Minibinder design against a dipteran gamma-glutamylcyclotransferase family protein

Target sequence: MLRMSARVFVYGTLKSGEPNHHWLTKKENGHARFLGRGTTAVKFPLVVGTRYNIPFLLARPGDGNNIHGEIYEVDEAMFSKLDQLEDYPNYYDREEQTIRTETDGTMQCWLYLIRNFPEKMLSKPQLSSYHNTPDQPYSENYADSRPEDLVEDD

Starting binder sequence: MLRLTPAAQEQMRDLVARGVLERVAGDLYFIQEGRDRRGRRASLFYDARTDTVSVDAPGASAAEKKTLIRNMLWFFLNENQ

Structure prediction before any mutation:
Amino acid sequence: MLRMSARVFVYGTLKSGEPNHHWLTKKENGHARFLGRGTTAVKFPLVVGTRYNIPFLLARPGDGNNIHGEIYEVDEAMFSKLDQLEDYPNYYDREEQTIRTETDGTMQCWLYLIRNFPEKMLSKPQLSSYHNTPDQPYSENYADSRPEDLVEDD
Amino acid sequence: MLRLTPAAQEQMRDLVARGVLERVAGDLYFIQEGRDRRGRRASLFYDARTDTVSVDAPGASAAEKKTLIRNMLWFFLNENQ
């Protein structure tokens, strides 16, 4: 039986040339191999939100745009690291989605998306492709403020 | 419902003082609407008398409500700072 890597579609800060791409290239995180660019077959709202200018893919399939991104084949270690970085399943969730590739038809890929979000985030400008820009510079400072730090445990 | 940490209490009290939150009745304030993990409607509230946050999310378990409160509160505070 083949011990399979997973295919992951990235649309935000993990893309080539974006601020967090280095997580995919660090060997201590595992291995990732670029397979190509693609676009989600299903539409989603992709918005830039909070004072940290984070790209969020919102779990409202059928709304928004077909989303451009990159496909990576990752080993089990890298997939586990991505789950940790996204705080899956507490903050981001993930699901398989059909990605239309530029050359080879379609692939089933995992992607991360947000299911618990304020309704008014849908009113932000909806993108088809994310890029970090000087006008809305991405900030990593959200790591200093976590959801669990806002409320006391019972 | 969950009690806010002291730092979050200060932030919420500031937002109340600045008129960001809609008063519902007495010391109870509406924070925002959102969706639970199954796409059902949810509404988040702040009680300024007790510094607690609660969610009206019919059908969600107690654990789901805790996660929903944490995540929606995080978005709210980081959208209004």

All structures and binding outcomes here were computed, not measured.

Round 1 made two swaps in the binder, T to V at position 5 and F to M at position 75. Predicted affinity fell relative to the starting design, which remained the current lead. V5 kept its backbone hydrogen bond to target L150 but lost threonine's bond to the D149 backbone. In the second helix, M75 stayed among target F56, I114, F117 and P118, trading T50 and M121 for Y91. A flexible methionine may have filled this hydrophobic pocket less well than a ring.

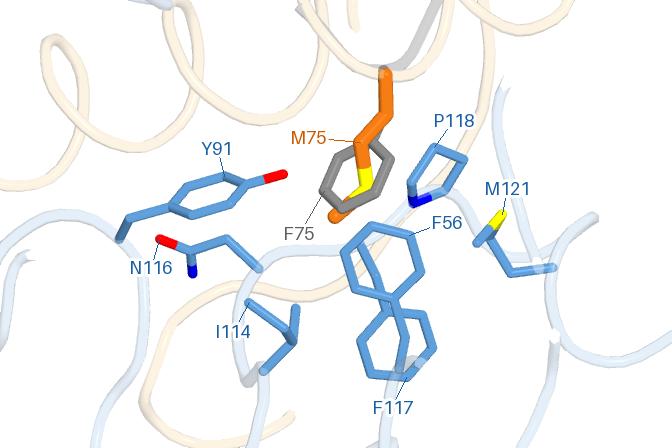
F to M at binder position 75 near target F56, I114 and F117, with the old side chain gray, the new one orange and target residues blue. Dashes in these pictures mark polar contacts in a single prediction; the text follows the consensus of the predictions, so the two can differ.

Round 2's variant, with T to V at position 5 and E to S at position 33, was predicted to engage the target about as strongly as the current lead, and was not kept. Strand position 33 bonded to target E119 through its backbone, which serine could do too. The valine's reappearance without a net penalty pointed to the methionine as round 1's likelier problem.

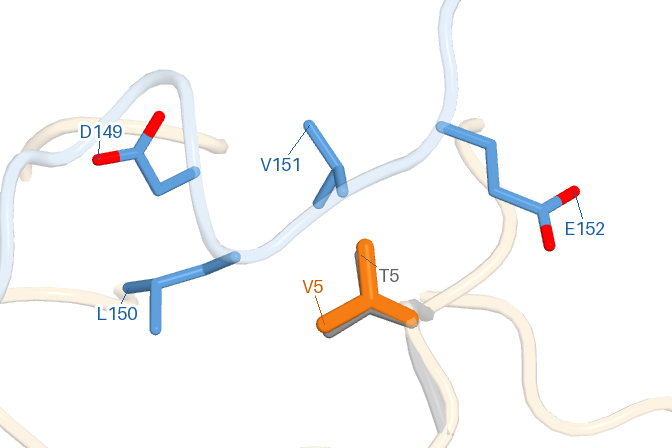
T to V at position 5, beside target D149 through E152.

In simulations of round 3, R to I at position 70 and E to V at position 79 made predicted binding far less favorable, and both were dropped. I70 still touched target P147 and V151. V79 reached target M121 but gave up glutamate's salt bridge to K124 and hydrogen bond to the T50 backbone, plausibly the larger cost.

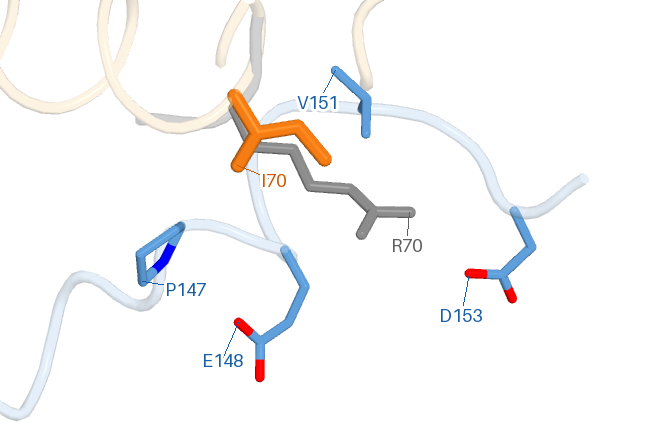
R to I at position 70, near target P147, V151 and D153.

With L to P at position 2 and R to L at position 37, round 4's binder appeared in the model to underperform the current lead, and was discarded. P2 preserved the contact with target V151. In a binder loop, R37 had formed a salt bridge with target D93 and a hydrogen bond to the P89 backbone. Leucine could supply neither and rested against N116.

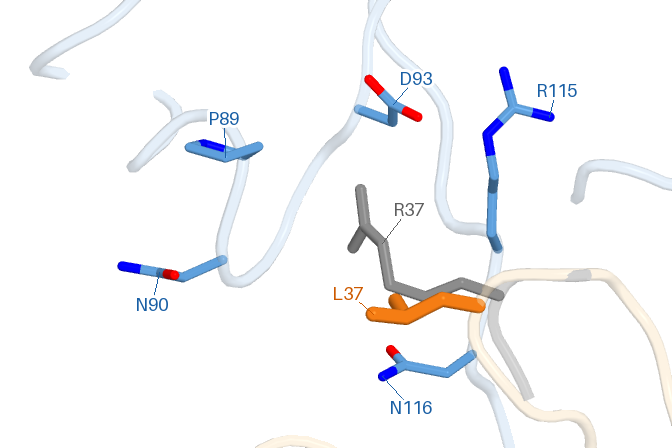
R to L at position 37, near target P89, D93 and N116.

Round 5 tried R to Y at position 3 and R to K at position 37. Predicted affinity was lowered, and the current lead stood. Y3 retained the backbone pairing with target E152. K37 lay against target R115 and N116 without bonding to D93 or P89, suggesting that positive charge alone could not replace arginine's longer, forked side chain.

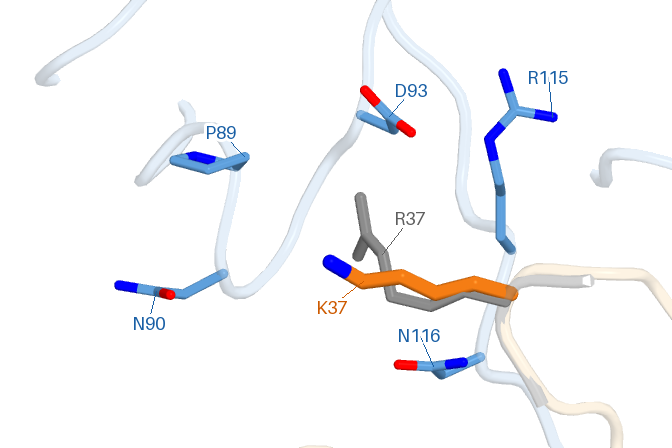
K in place of R at position 37, with target P89, D93, R115 and N116.

Round 6's variant, with T to K at position 5 and M to L at position 72, was predicted to engage the target more strongly and became the current lead. K5 lay along target D149 through E152 without a salt bridge. M72 had made no lasting contact, whereas L72 settled against target F117 and P118. That added hydrophobic contact was a plausible source of the gain, though neither swap was tested alone.

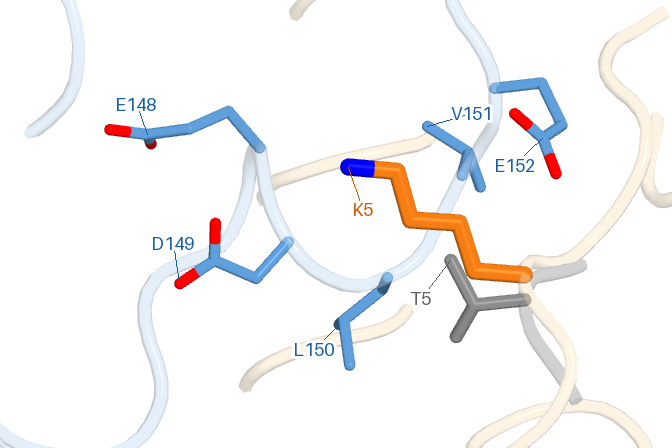
T to K at position 5, alongside target D149 through E152.

In round 7's simulations, L to N at position 15 and Q to A at position 32 gave more favorable predicted binding, and both joined the current lead. Position 15, in the first helix, had no steady target contact either way, and alanine largely withdrew from target P118. Binder K66 gained a salt bridge to target D153, but the swapped residues' own contacts did not explain the improvement.

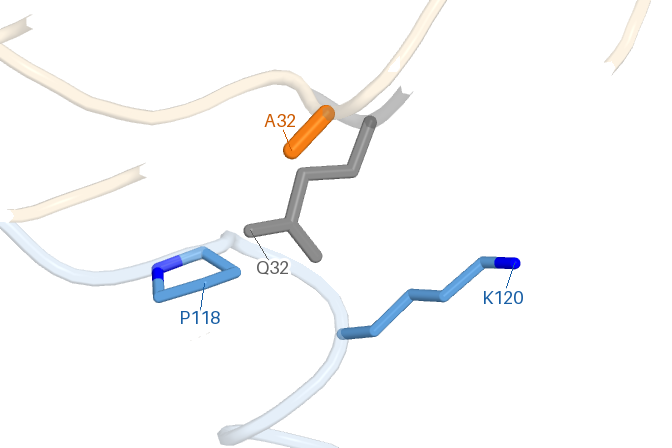
Q to A at position 32, near target P118 and K120.

With E to R at position 22 and K to R at position 66, round 8's binder roughly matched the current lead in the predictions and was not adopted. Strand position 22 stayed clear of the target. R66 only grazed target D153 and D154, so the lysine's salt bridge seemed dispensable.

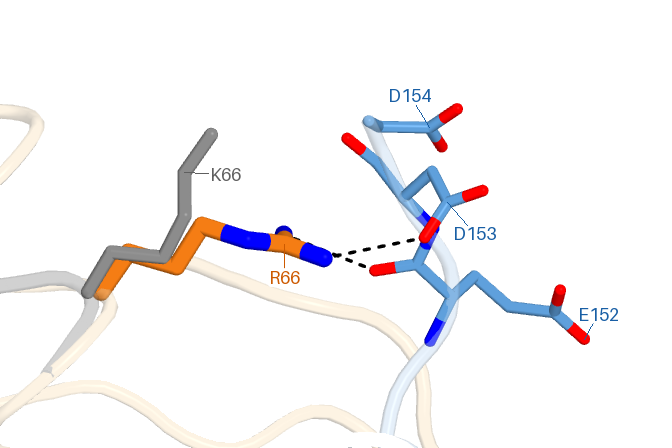
K to R at position 66, near target E152, D153 and D154.

Round 9 paired G to D at position 34 with R to K at position 70. Predicted affinity dropped steeply, and neither was kept. D34 bonded to target R60 and N116 but put negative charge beside E119, which lost its salt bridge to binder R35. K70 held target P147 while losing the current lead's contacts with E148 and D153. Crowding and repulsion at the former glycine may have outweighed its new bonds.

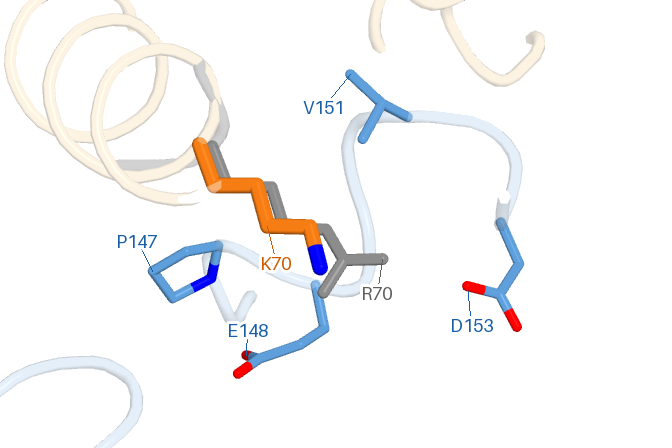
R to K at position 70, with target P147, E148 and D153.

Round 10's variant, with L to F at position 4 and D to Q at position 36, was predicted to engage the target far less strongly and was rejected. F4, in a loop, leaned on target V151, which leucine had only brushed, while strand position 36 stayed marginal near N116. Binder L2 and R3 rearranged against the target's acidic tail, but the contacts did not account for so large a loss.

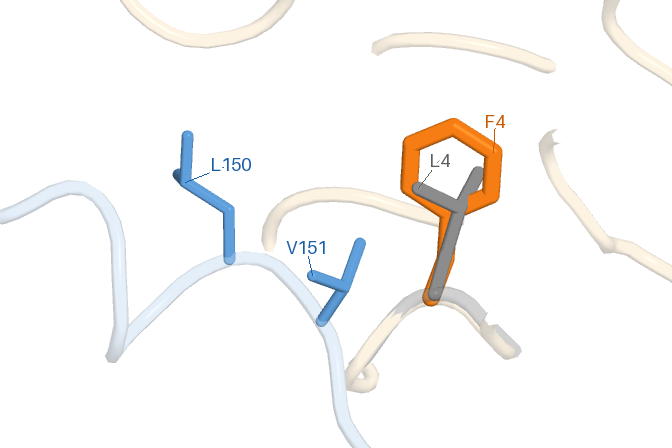
L to F at position 4, beside target L150 and V151.

In simulations of round 11, the variant with L to F at position 68 and L to Q at position 73 was predicted to bind less favorably than the current lead and was left behind. These helix leucines had rested on target N116 and L150, respectively, and both replacements nearly lost contact. Polar glutamine was probably a poor partner for L150.

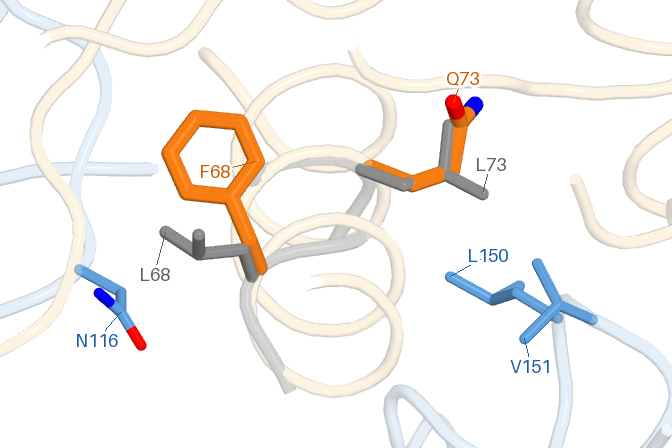
L to F at position 68 and L to Q at position 73, with target N116, L150 and V151.

With K to R at position 66 and E to W at position 79, round 12's binder was predicted to underperform the current lead, which stayed. R66 shifted the salt bridge from target D153 to D154. W79 spread over target G49, T50, M121 and K124 but could not pair with the lysine's charge. Since R66 had appeared harmless in round 8, losing the glutamate was the likelier cause.

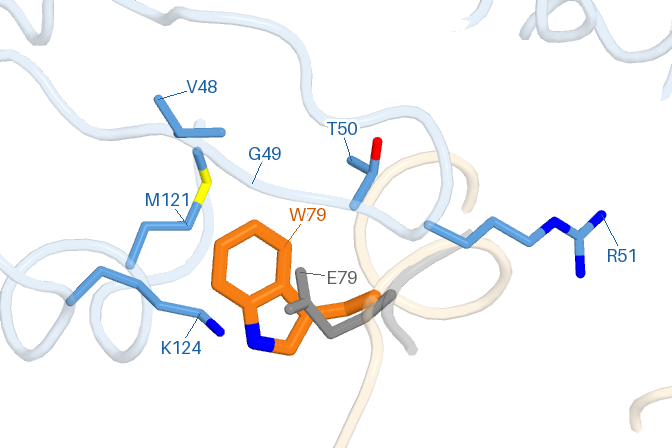
E to W at position 79, among target G49, T50, M121 and K124.

Round 13 introduced A to E at position 32 and F to K at position 76. Predicted affinity was essentially unchanged, so neither was carried forward. E32 touched target P118 and formed a salt bridge with K120, while K76, at a previously noncontacting helix position, brought like charge near that same lysine. These effects may have canceled. Binder E79 also switched partners from target K124 to K120.

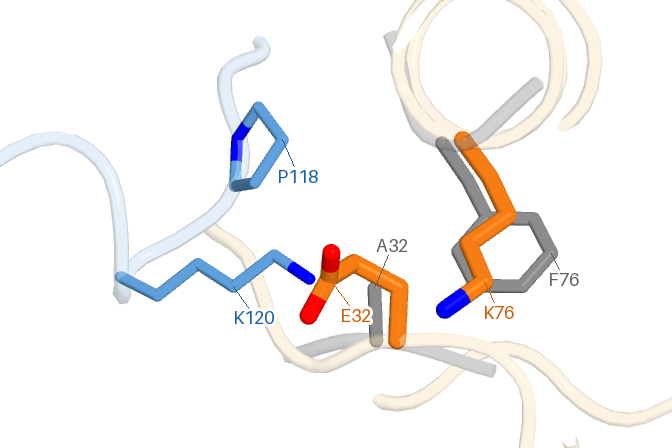
A to E at position 32 and F to K at position 76, near target P118 and K120.

Round 14's variant, with K to N at position 5 and G to Y at position 34, was predicted to engage the target less strongly and was set aside. N5 bonded to the target D149 backbone but lost contact with V151 and E152. Y34 bonded to target R115 and N116, while binder R35 lost its own bond to N116. As in round 9, replacing the glycine may have disturbed its neighbor.

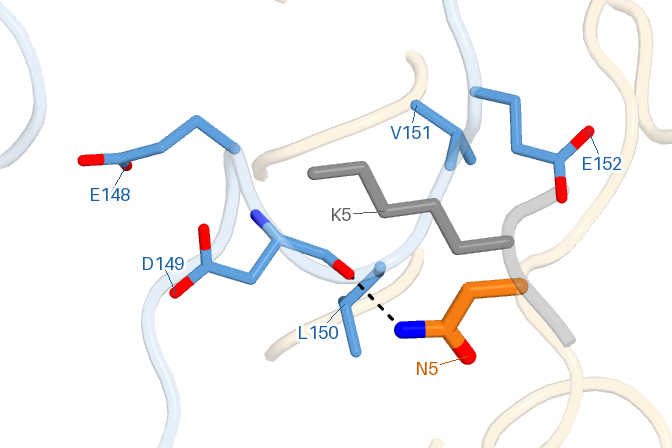
K to N at position 5, beside target D149 through E152.

In round 15's simulations, L to D at position 4 and R to A at position 37 made predicted binding far less favorable, and both were dropped. D4 lost leucine's light contact with target L150 through E152, perhaps repelled by that acidic stretch. A37 abandoned target D93 and P89. The whole binder shifted, and its R3 no longer paired with target E152.

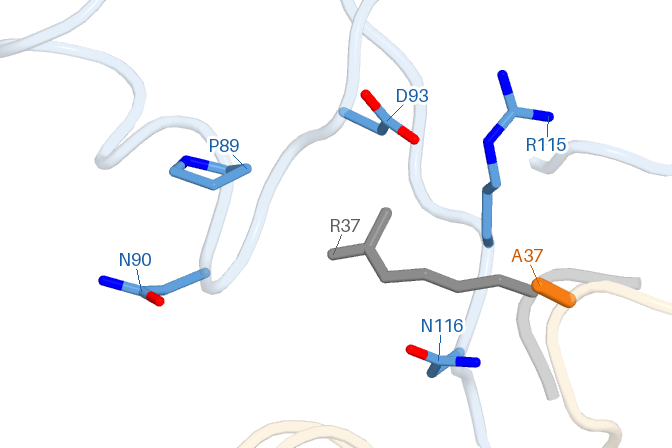
R to A at position 37, near target P89, D93 and R115.

With K to V at position 5 and R to N at position 70, round 16's binder was predicted to outbind the current lead and replaced it. V5 preserved the backbone bond to target L150 and the contacts with L150 through E152. N70 kept only target P147, giving up E148 and the D153 salt bridge. The contacts offered no clear reason for the gain, but suggested that losing this bridge had not driven round 9's decline.

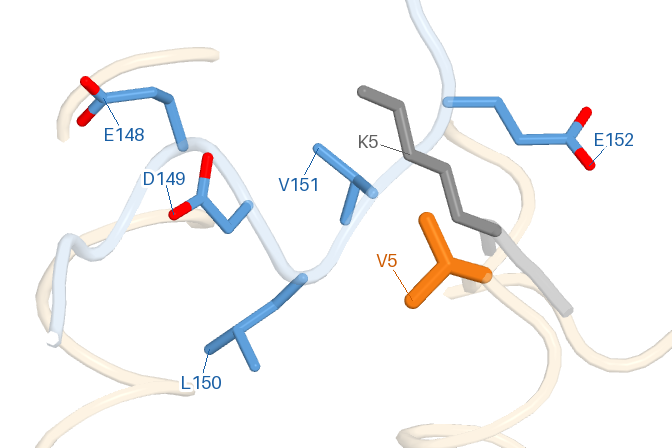
K to V at position 5, along target D149 through E152.

Round 17 made L to V at position 72 and L to A at position 73. Predicted affinity fell sharply, and the current lead was retained. V72 still met target F117 and P118 and added N116, but A73 scarcely reached L150. Together with round 11, this suggested that position 73 needed a sizable nonpolar side chain.

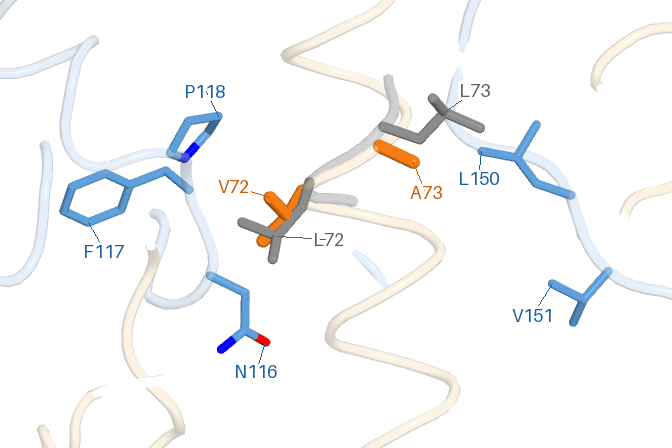
L to V at position 72 and L to A at position 73, with target F117, P118 and L150.

The best design came from round 16 and was predicted to bind far better than the start, with a confidently modelled interface. It carried V5, N15, A32, N70 and L72.

Final binder sequence: MLRLVPAAQEQMRDNVARGVLERVAGDLYFIAEGRDRRGRRASLFYDARTDTVSVDAPGASAAEKKTLINNLLWFFLNENQ

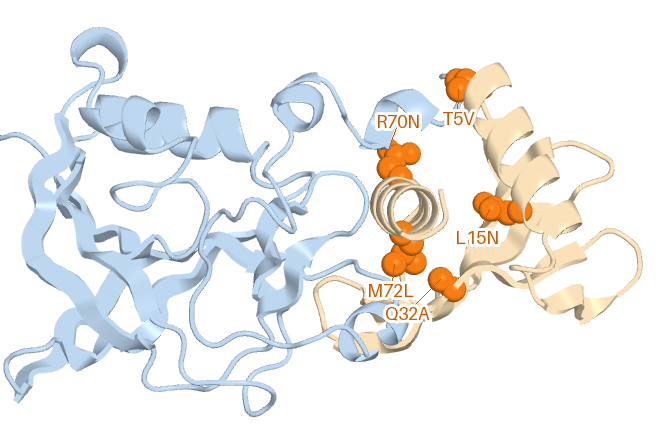
The final complex, with the target pale blue, the binder pale orange and side chains differing from the start as orange spheres.

The predictions favored a hydrophobic core on the binder's second helix: F75 and L72 against the target surface around F117 and P118, and L73 against L150. Binder W74, never swapped, lay among target Y52, F56, Y91 and P147. Around this core, they favored arginine at 37 for target D93 and P89, glutamate at 79 for target K124 and T50, and backbone pairing from binder positions 3, 5 and 33 to target E152, L150 and E119. Valine at 5 and asparagine at 70 did well together.

The predictions argued against replacing G34 or L4, shrinking L73 or making it polar, and trading R37 or E79 for nonpolar residues. Because swaps always came in pairs, each of these preferences remained an inference.